# An antibody Fv against a thioredoxin family protein

The surface this antibody covers, on a thioredoxin family protein from the Bacteroidota/Chlorobiota group, centres on a helix and the loop that follows it, which carries two adjacent methionines. A short strand and a cysteine-bearing loop border the patch.

Target sequence: MKNVAILGSGCSKCKVLEQRLQDLKAAHALDISVVKVTDLEQIISHGVMMTPGLVIDGQLKSVGTVPKDSQLLEWLKE

Starting Fv: VH: EVQLVQSGAEVKKPGASVKVSCKASGYTFRNDYISWVRQAPGQRLEWMGYIHLNIDLKKYNEKFTGRVTITRDTSASTAYMELSSLRSEDTAVYYCARTGYDESTGRYIPFAYWGQGTLVTVSS VL: DIQMTQSPSSLSASVGDRVTITCRASQDISSLLNWYQQKPGKAPKLLLYYADNLLSGVPSRFSGSGSGTDYTLTISSLQPEDFATYFCQQNNSGPVTFGGGTKVEIK

The predicted pose of the binder on its target:
Amino acid sequence: MKNVAILGSGCSKCKVLEQRLQDLKAAHALDISVVKVTDLEQIISHGVMMTPGLVIDGQLKSVGTVPKDSQLLEWLKE
Amino acid sequence: EVQLVQSGAEVKKPGASVKVSCKASGYTFRNDYISWVRQAPGQRLEWMGYIHLNIDLKKYNEKFTGRVTITRDTSASTAYMELSSLRSEDTAVYYCARTGYDESTGRYIPFAYWGQGTLVTVSS
Amino acid sequence: DIQMTQSPSSLSASVGDRVTITCRASQDISSLLNWYQQKPGKAPKLLLYYADNLLSGVPSRFSGSGSGTDYTLTISSLQPEDFATYFCQQNNSGPVTFGGGTKVEIK
């Protein structure tokens, strides 16, 4: 199971990214856990330049964008 | 002590390219970014993009789509911004800005340190 | 893109005055907002990050407050070295955007 964290507090891209990950989880039966990190101190300590931050198994994968479905699937199926 | 030293002023003709360097001194830390920001005369600051100094992660402002390239040389602790197809509207001071890290709190501080600025003048 | 609107665009004040500058975002930025000082011919200088965190070495007369869409920079007792342009910046959602600035002039 991969642990997926979305760093951000309610930004529009944050919501889109969360929904896209949940949709991909369902459509591809992915064994992933998706959590939102909304606490400002935790966001600050992760060191993202802007939100959303995408972290998969503790590794920062993207900052400030909603990656394409193909890129998300590639990371999630590694 | 963090210092950012940029390359010198440039005078360019329309249609040319310019490449500005930003050498970062001091210790590199885990989530260390360089951003490029410009300020045309009398105008607000305009973010151009960032590059992460330790992993393959960068993003450009779509306003500059196809014209801006941000790169880094990790062995020299230097970031570069190249702007192509220059127009008179690109006349501005170009700044690099770097993330700070406060070890006592574990906080990352975006845009904590700024270079001295590089004037790029585009004129025929 | 998130629009950042500052008010006033300029103000005049005397040494010792309390100065308040406001910044409004076009949408909720969840306190992901920085404040800068810029003097003529100089690079911007970060004063506060994430709405109300004072950068080390910045005088305690500078403070920030606000949440959601509305943020405030306060200078509790204006000093001669504080004449400058002040502006906000958000990084809640890309692209990063900056306010238009508030020029503080000393009477």
């Amino acid at each position: 199971m991969k642990n997926v964290a979305i760093l951000g507090s309610g930004c529009s891209k944050c919501k889109v990214l969360e929904q896209r990950l949940q949709d991909l989880k369902a459509a591809h039966a992915l064994d992933i856990s998706v959590v939102k990190v909304t606490d400002l101190e935790q966001i600050i300590s992760h060191g993202v330049m802007m939100t959303p931050g995408l972290v998969i198994d503790g590794q920062l994968k993207s900052v400030g964008t909603v990656p394409k479905d193909s890129q998300l699937l590639e990371w999630l199926k590694e | 002590e963090v210092q950012l030293v940029q390359s010198g002023a440039e005078v360019k003709k329309p249609g040319a390219s310019v490449k500005v360097s930003c050498k970062a001194s001091g210790y590199t830390f885990r989530n260390d970014y360089i951003s490029w920001v410009r300020q045309a005369p009398g105008q607000r600051l305009e973010w151009m993009g960032y590059i992460h100094l330790n992993i393959d992660l960068k993003k450009y402002n779509e306003k500059f789509t196809g014209r801006v390239t941000i790169t880094r040389d990790t062995s020299a602790s230097t970031a570069y911004m190249e702007l192509s197809s220059l127009r008179s509207e690109d006349t501005a001071v170009y700044y690099c800005a770097r993330t700070g890290y406060d070890e006592s709190t574990g906080r990352y501080i975006p845009f904590a340190y700024w270079g001295q600025g590089t004037l790029v003048t585009v004129s025929s | 893109d998130i629009q950042m609107t500052q008010s006033p665009s300029s103000l005049s004040a005397s040494v010792g005055d309390r100065v308040t500058i406001t910044c409004r975002a076009s949408q909720d930025i969840s306190s992901l907002l920085n404040w800068y000082q810029q003097k003529p011919g100089k690079a911007p200088k970060l004063l506060l990050y994430y709405a109300d965190n004072l950068l080390s070495g910045v005088p305690s007369r500078f403070s920030g407050s606000g949440s959601g869409t509305d943020y405030t920079l306060t200078i509790s007792s204006l000093q001669p070295e504080d004449f400058a342009t002040y502006f906000c910046q958000q990084n809640n959602s890309g692209p990063v955007t900056f306010g238009g600035g508030t020029k503080v002039e000393i009477k």

Residues are numbered sequentially along each chain, without an antibody numbering scheme. All structures and changes in binding are computed predictions, unconfirmed by measurement. Each variant is built on the running best, initially the starting Fv, and compared with it.

## Along the helix and methionine loop

Under light-chain L32→V, predicted binding to the target is worse. The CDR-L1 leucine rests against target L40 and T51, whereas valine only grazes L40. Light-chain N91 also loses its backbone hydrogen bond with target T51, although light-chain N92 gains a bond to that residue. Valine is probably too short to fill the space.

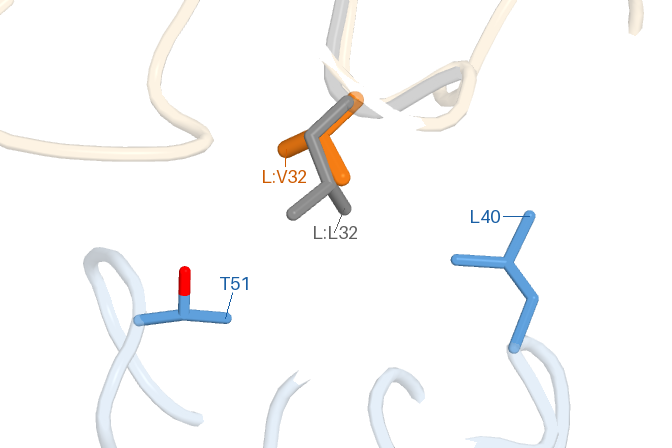
Light-chain L32→V beside target L40 and T51, with the old side chain gray, the new one orange and target residues blue. In every panel, a dashed line is a polar contact in that particular model; only those that persist from model to model count as bonds in the text.

If heavy-chain N31→T is introduced, the computed verdict is severe impairment. This CDR-H1 asparagine hydrogen-bonds to the backbone of target H46 and lies against G47 at the helix's end. The variant cannot be placed reliably, but the shorter, branched threonine may suit that backbone poorly.

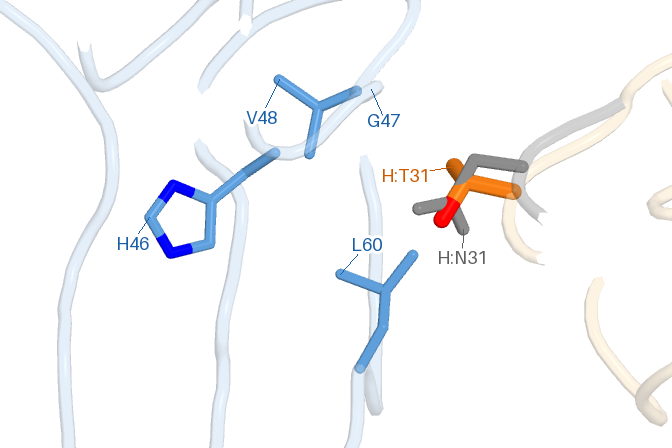
Heavy-chain N31→T near target H46, G47 and V48.

Under heavy-chain Y33→I/heavy-chain L53→R/light-chain L55→Q, the modelled interface becomes much weaker. Of the original residues, only the CDR-H1 tyrosine makes steady contact, bonding to the backbone of target G47 and lying against V48 and M49. Its loss is a plausible cause, but the mutations come together and yield no dependable structure.

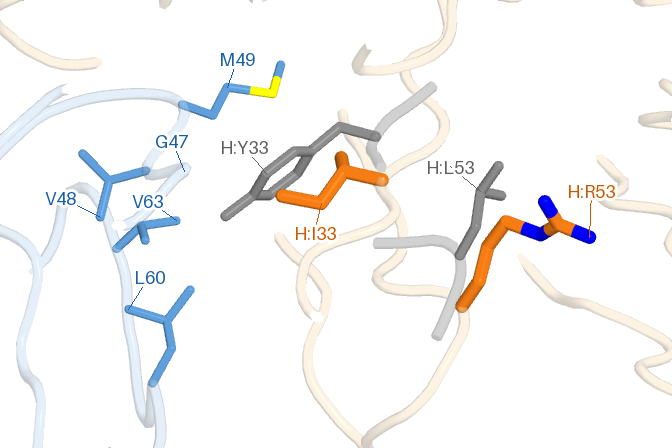
Heavy-chain Y33→I/L53→R with target G47, V48, M49 and L60.

## CDR-L3 and CDR-H1 around the methionines

The light-chain G94→A variant gains predicted affinity and becomes the running best. The glycine's backbone hydrogen bond to target K13 gives way to glancing contacts with K13, M50, T51 and G64. Light-chain N91 loses its packing with target M50 and its backbone bond with T51. These contacts do not readily explain the gain; the methyl group may fill a small gap or restrain CDR-L3.

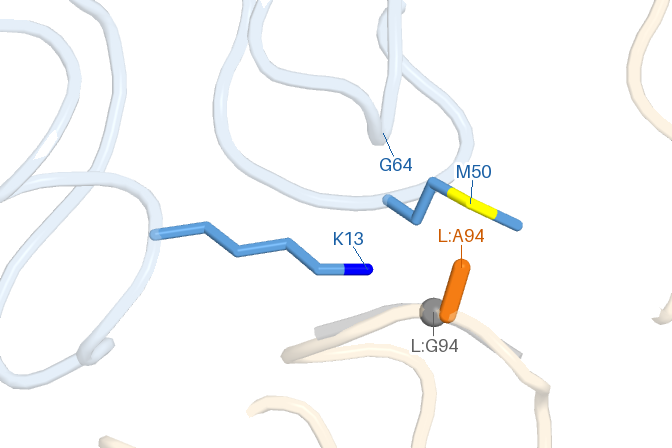
Light-chain G94→A among target K13, M50 and G64.

Introduce heavy-chain Y33→S/light-chain S30→L/light-chain N92→D and the result is a predicted decline in binding. Serine loses the tyrosine's bond to target G47 and scarcely reaches M49. Leucine replaces a hydrogen bond to target S9 with packing, while aspartate adds a bond to target T51. The losses appear to outweigh that addition, though no single mutation can be blamed.

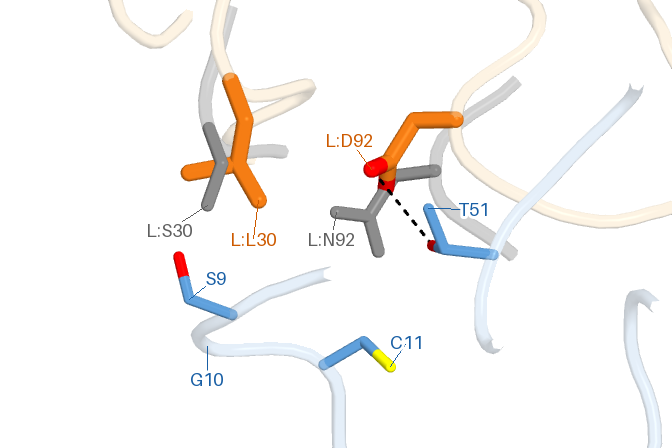
Light-chain S30→L/N92→D beside target S9, C11 and T51.

Against the target, heavy-chain Y33→E makes for a far worse predicted binder. No reliable complex emerges. Glutamate removes the ring that covers target M49 and the hydroxyl that bonds to the G47 backbone, and its charge is probably costly beside a methionine.

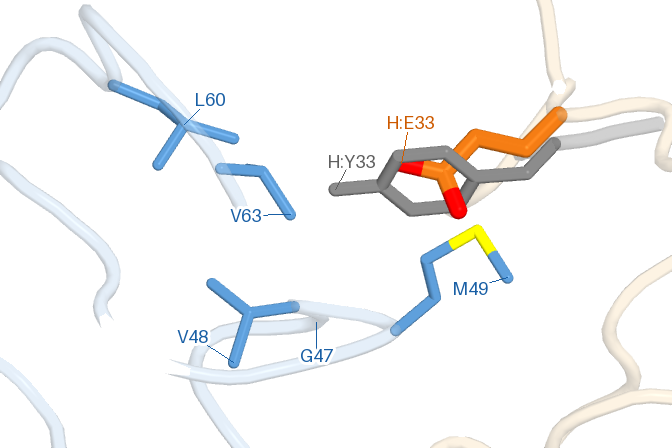
Heavy-chain Y33→E laid onto the earlier design's pose, near target G47, V48 and M49.

Under light-chain S31→R/A94→L/V96→L, computed binding is much worse. Arginine, like the serine before it, only brushes target L40. Both new leucines press against target M50, but heavy-chain W47 loses its contact with that methionine, and heavy-chain Y50 parts from target M49. Despite new contacts elsewhere, the added bulk may be displacing useful aromatic packing.

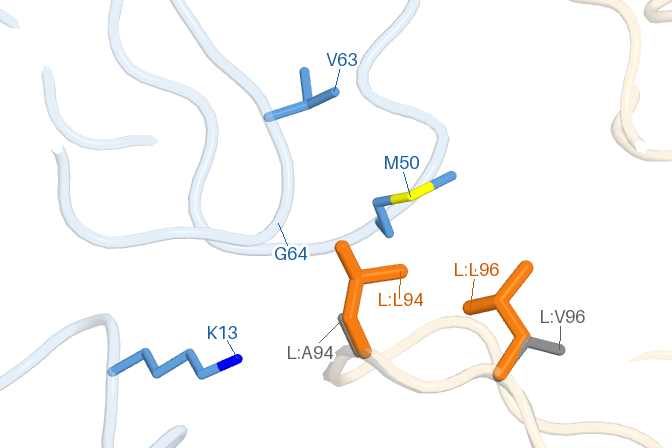
Light-chain A94→L/V96→L with target K13, M50, V63 and G64.

## The heavy chain between loop and strand

With heavy-chain N31→I/I55→L/K59→D, the predicted verdict is impairment. Isoleucine keeps contact with target G47 but cannot make the asparagine's bond to H46. In CDR-H2, leucine loses the hold on target L60. Aspartate removes a positive charge near target K13 and shifts contact from G64 to T65, yet any relief of repulsion seems insufficient to offset the losses.

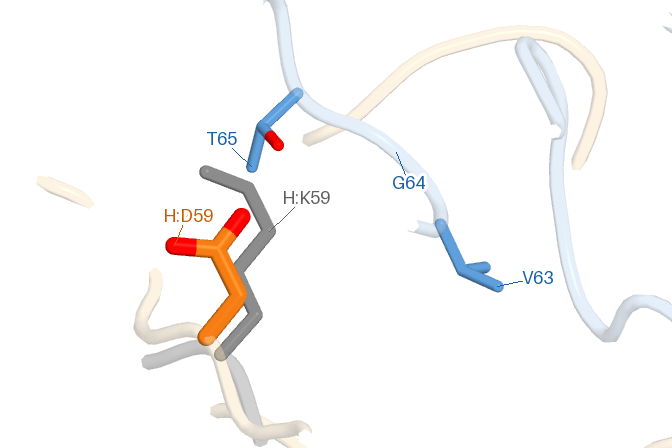
Heavy-chain K59→D beside target V63, G64 and T65.

Under heavy-chain Y33→M/heavy-chain S35→D/light-chain S30→I, the interface is expected to become far weaker. The mutations remove the hydroxyls that bond to target G47 and S9, and put a charge where serine skims target M49. Without a trustworthy structure or separate variants, their shares remain uncertain.

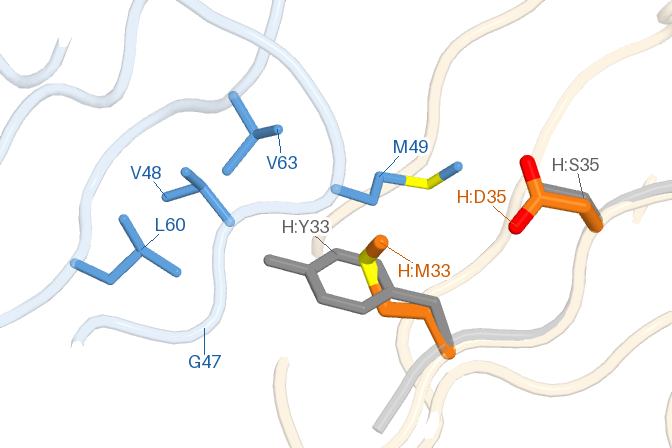
Heavy-chain Y33→M/S35→D laid onto the earlier design's pose, near target G47, V48 and M49.

## Polar contacts at the loop and helix

The light-chain N92→D variant roughly keeps its predicted affinity and is not carried forward. Both residues hold target T51 through their own backbone, which probably explains the tolerance for a side chain of similar size. Light-chain S30 loses its bond to target S9 at little apparent cost.

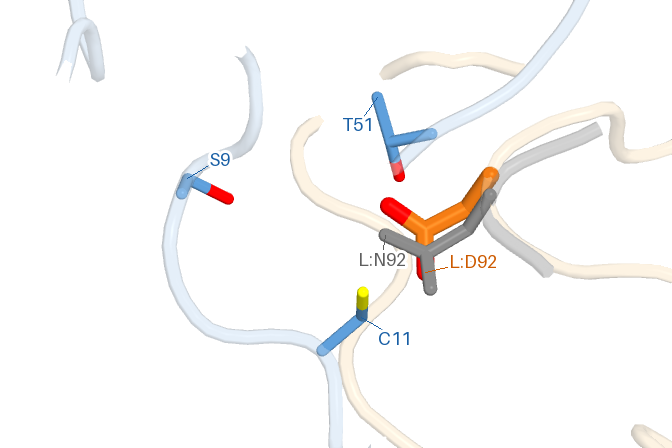
Light-chain N92→D with target S9, C11 and T51.

Introducing heavy-chain Y33→D/R107→D/P110→I brings a steep decline in computed binding. In CDR-H3, the arginine forms a salt bridge with target E41 and leans on I44, while the proline has no steady contact. The variant's placement is uncertain. An acid facing target E41 could be repelled, but the tyrosine's contacts with G47 and M49 are also at stake.

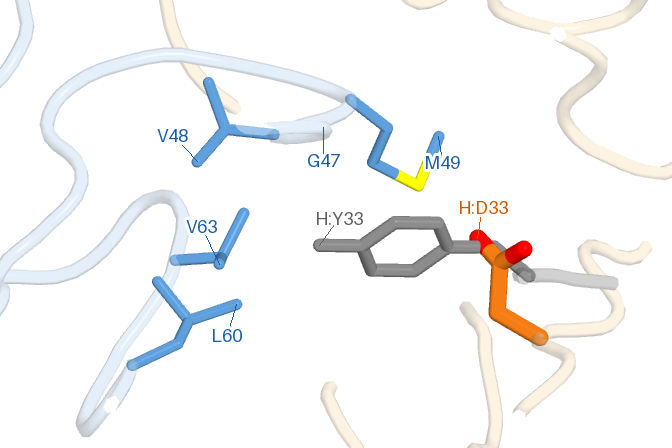
Heavy-chain Y33→D laid onto the earlier design's pose, near target G47, V48 and M49.

Heavy-chain G106→N/light-chain Y50→I/light-chain N53→R makes for a better predicted binder, and all three mutations join the running best. In CDR-L2, arginine forms a salt bridge with target E41 where asparagine has no steady contact, and isoleucine preserves the packing against target I44. The new CDR-H3 asparagine grazes target I44 as well as S45. Elsewhere, heavy-chain Y33 settles against target G47 and heavy-chain K59 bonds to target T65. The added charge pair is an attractive explanation, but no variant isolates it.

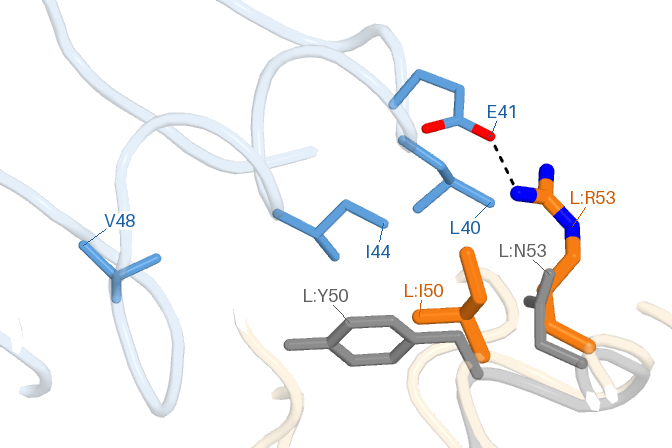
Light-chain Y50→I/N53→R beside target L40, E41 and I44.

## The centre of the interface

Under heavy-chain Y33→Q/light-chain N91→Q/light-chain N92→D, predicted binding is far worse. The heavy-chain glutamine retains the bond to target G47 and contact with M49, but lacks the ring's packing against G47 and V48. The light-chain glutamine moves a hydrogen bond from the backbone of target M49 to V48, while aspartate still holds T51. Keeping hydrogen bonds is apparently insufficient when the surrounding fit changes.

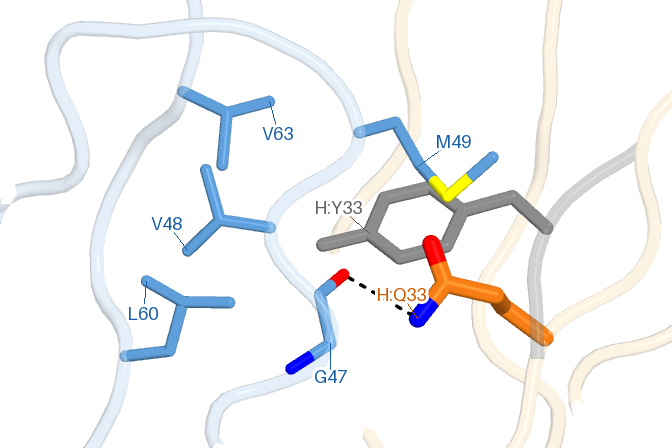
Heavy-chain Y33→Q with target G47, V48 and M49.

If heavy-chain S35→D is introduced alone, the computed verdict is severe impairment. Serine only just reaches target M49, and the variant gives no dependable complex. A carboxylate is probably hard to accommodate so near the nonpolar centre.

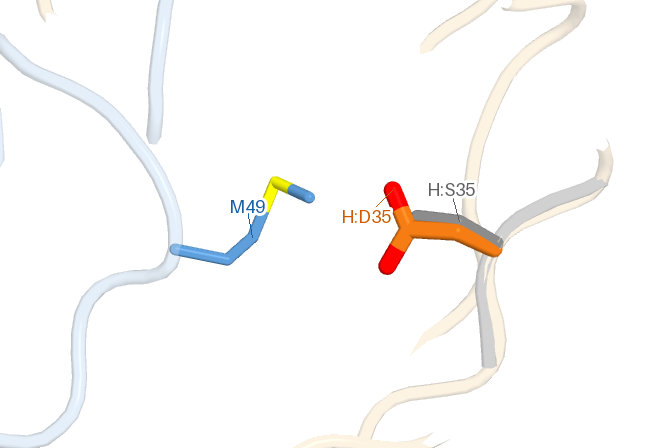
Heavy-chain S35→D laid onto the earlier design's pose, beside target M49.

## The strand and cysteine loop

Under heavy-chain S35→D/heavy-chain K59→T/light-chain N92→Y, the modelled interface becomes weaker. Aspartate brushes target M50 instead of M49, and threonine trades the lysine's bond to target T65 for one to the V63 backbone. Tyrosine adds packing and a bond at target C11. Meanwhile, heavy-chain Y108 loses its backbone bond with target I44, and light-chain S30 its bond to target S9. The penalty is milder than for the aspartate alone, suggesting that its cost depends on context.

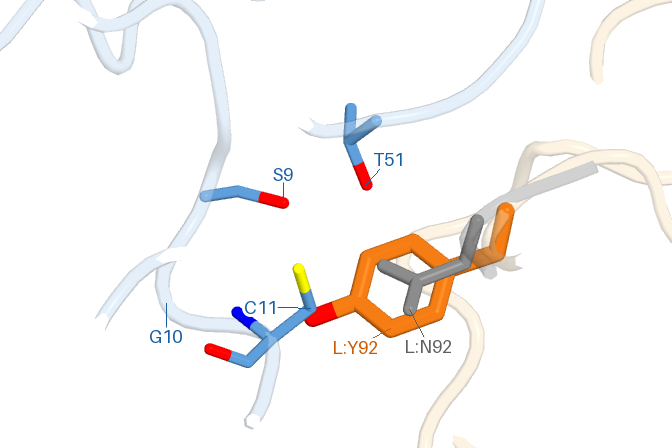
Light-chain N92→Y near target S9, G10, C11 and T51.

The heavy-chain S35→G/L57→F/R107→P variant suffers a large loss of predicted affinity. The leucine fits along target L60, S62 and V63, where phenylalanine may be too bulky. Proline cannot keep the arginine's salt bridge with target E41, and glycine removes a side chain near target M49. With no reliable structure, the cause stays open.

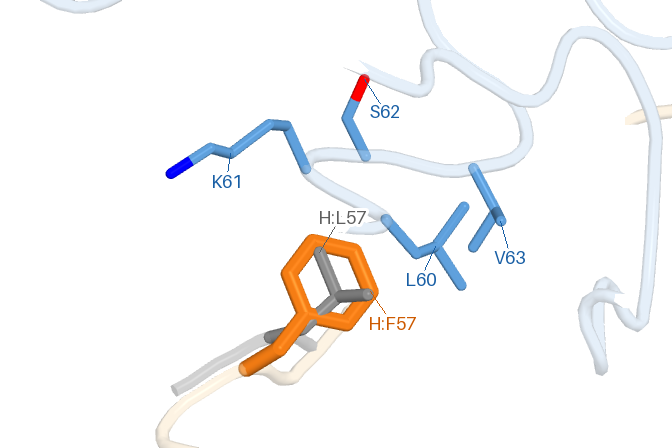
Heavy-chain L57→F along target L60, K61, S62 and V63.

Introduce light-chain N92→Y alone and predicted binding declines. Tyrosine keeps the backbone bonds with target T51, packs against C11 and bonds to the backbones of S9 and C11. However, light-chain S30 loses its bond to target S9, and heavy-chain K59 its bond to target T65. The large ring may win its contacts at the expense of the wider fit.

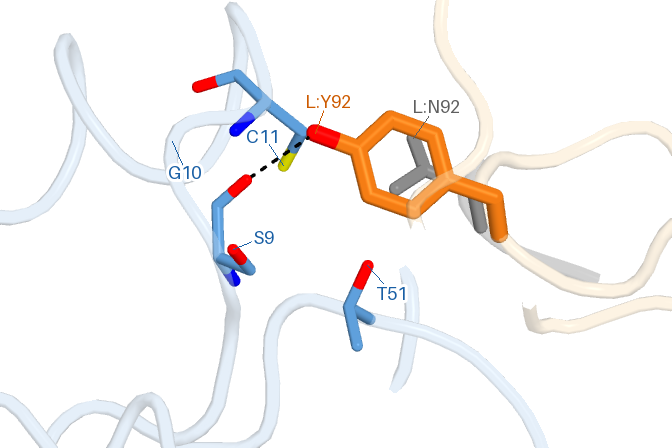
Light-chain N92→Y beside target S9, C11 and T51.

## The interface as a whole

The overall best design carries heavy-chain G106→N and light-chain Y50→I/N53→R/G94→A. It is predicted to bind far better than the starting Fv, with a confidently modelled interface.

Final Fv: VH: EVQLVQSGAEVKKPGASVKVSCKASGYTFRNDYISWVRQAPGQRLEWMGYIHLNIDLKKYNEKFTGRVTITRDTSASTAYMELSSLRSEDTAVYYCARTGYDESTNRYIPFAYWGQGTLVTVSS VL: DIQMTQSPSSLSASVGDRVTITCRASQDISSLLNWYQQKPGKAPKLLLYIADRLLSGVPSRFSGSGSGTDYTLTISSLQPEDFATYFCQQNNSAPVTFGGGTKVEIK

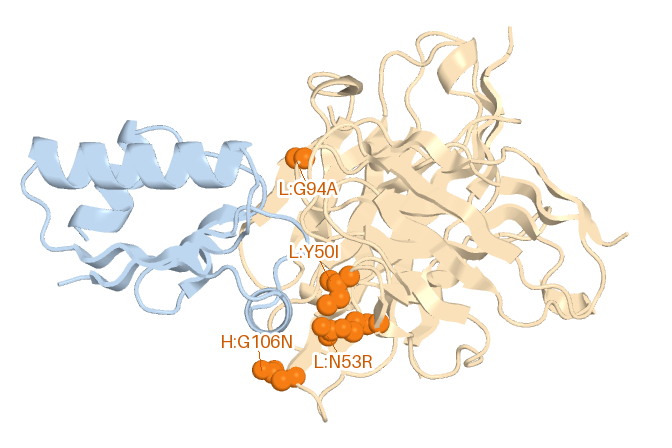
The final complex, with the target pale blue, the binder pale orange and side chains that differ from the start as orange spheres.

The predictions favor an aromatic enclosure for target M49 and M50, supplied by heavy-chain Y33, W47, Y50 and F111. Heavy-chain Y33 combines a ring with a hydrogen bond, and every variant replacing it fares worse, although only glutamate is tried alone. Aliphatic residues cover the flanks: light-chain L32 and I50 on the helix, and heavy-chain I55 and L57 on the strand.

Around this centre, the models favor hydrogen bonds to exposed target backbone, from asparagine at heavy-chain 31 and light-chain 91 and from the main chain of heavy-chain Y108 and light-chain 92. The last of these accepts asparagine or aspartate. Alanine is preferred to glycine at light-chain 94, and the best design meets target E41 with arginines at heavy-chain 107 and light-chain 53.

The predictions disfavor acids at heavy-chain 33 and 35, threonine at heavy-chain 31, valine at light-chain 32 and tyrosine at light-chain 92. Leucines at light-chain 94 and 96 are also suspect, though seen only in combination. On this surface, added contacts seem to help little when they unsettle existing ones.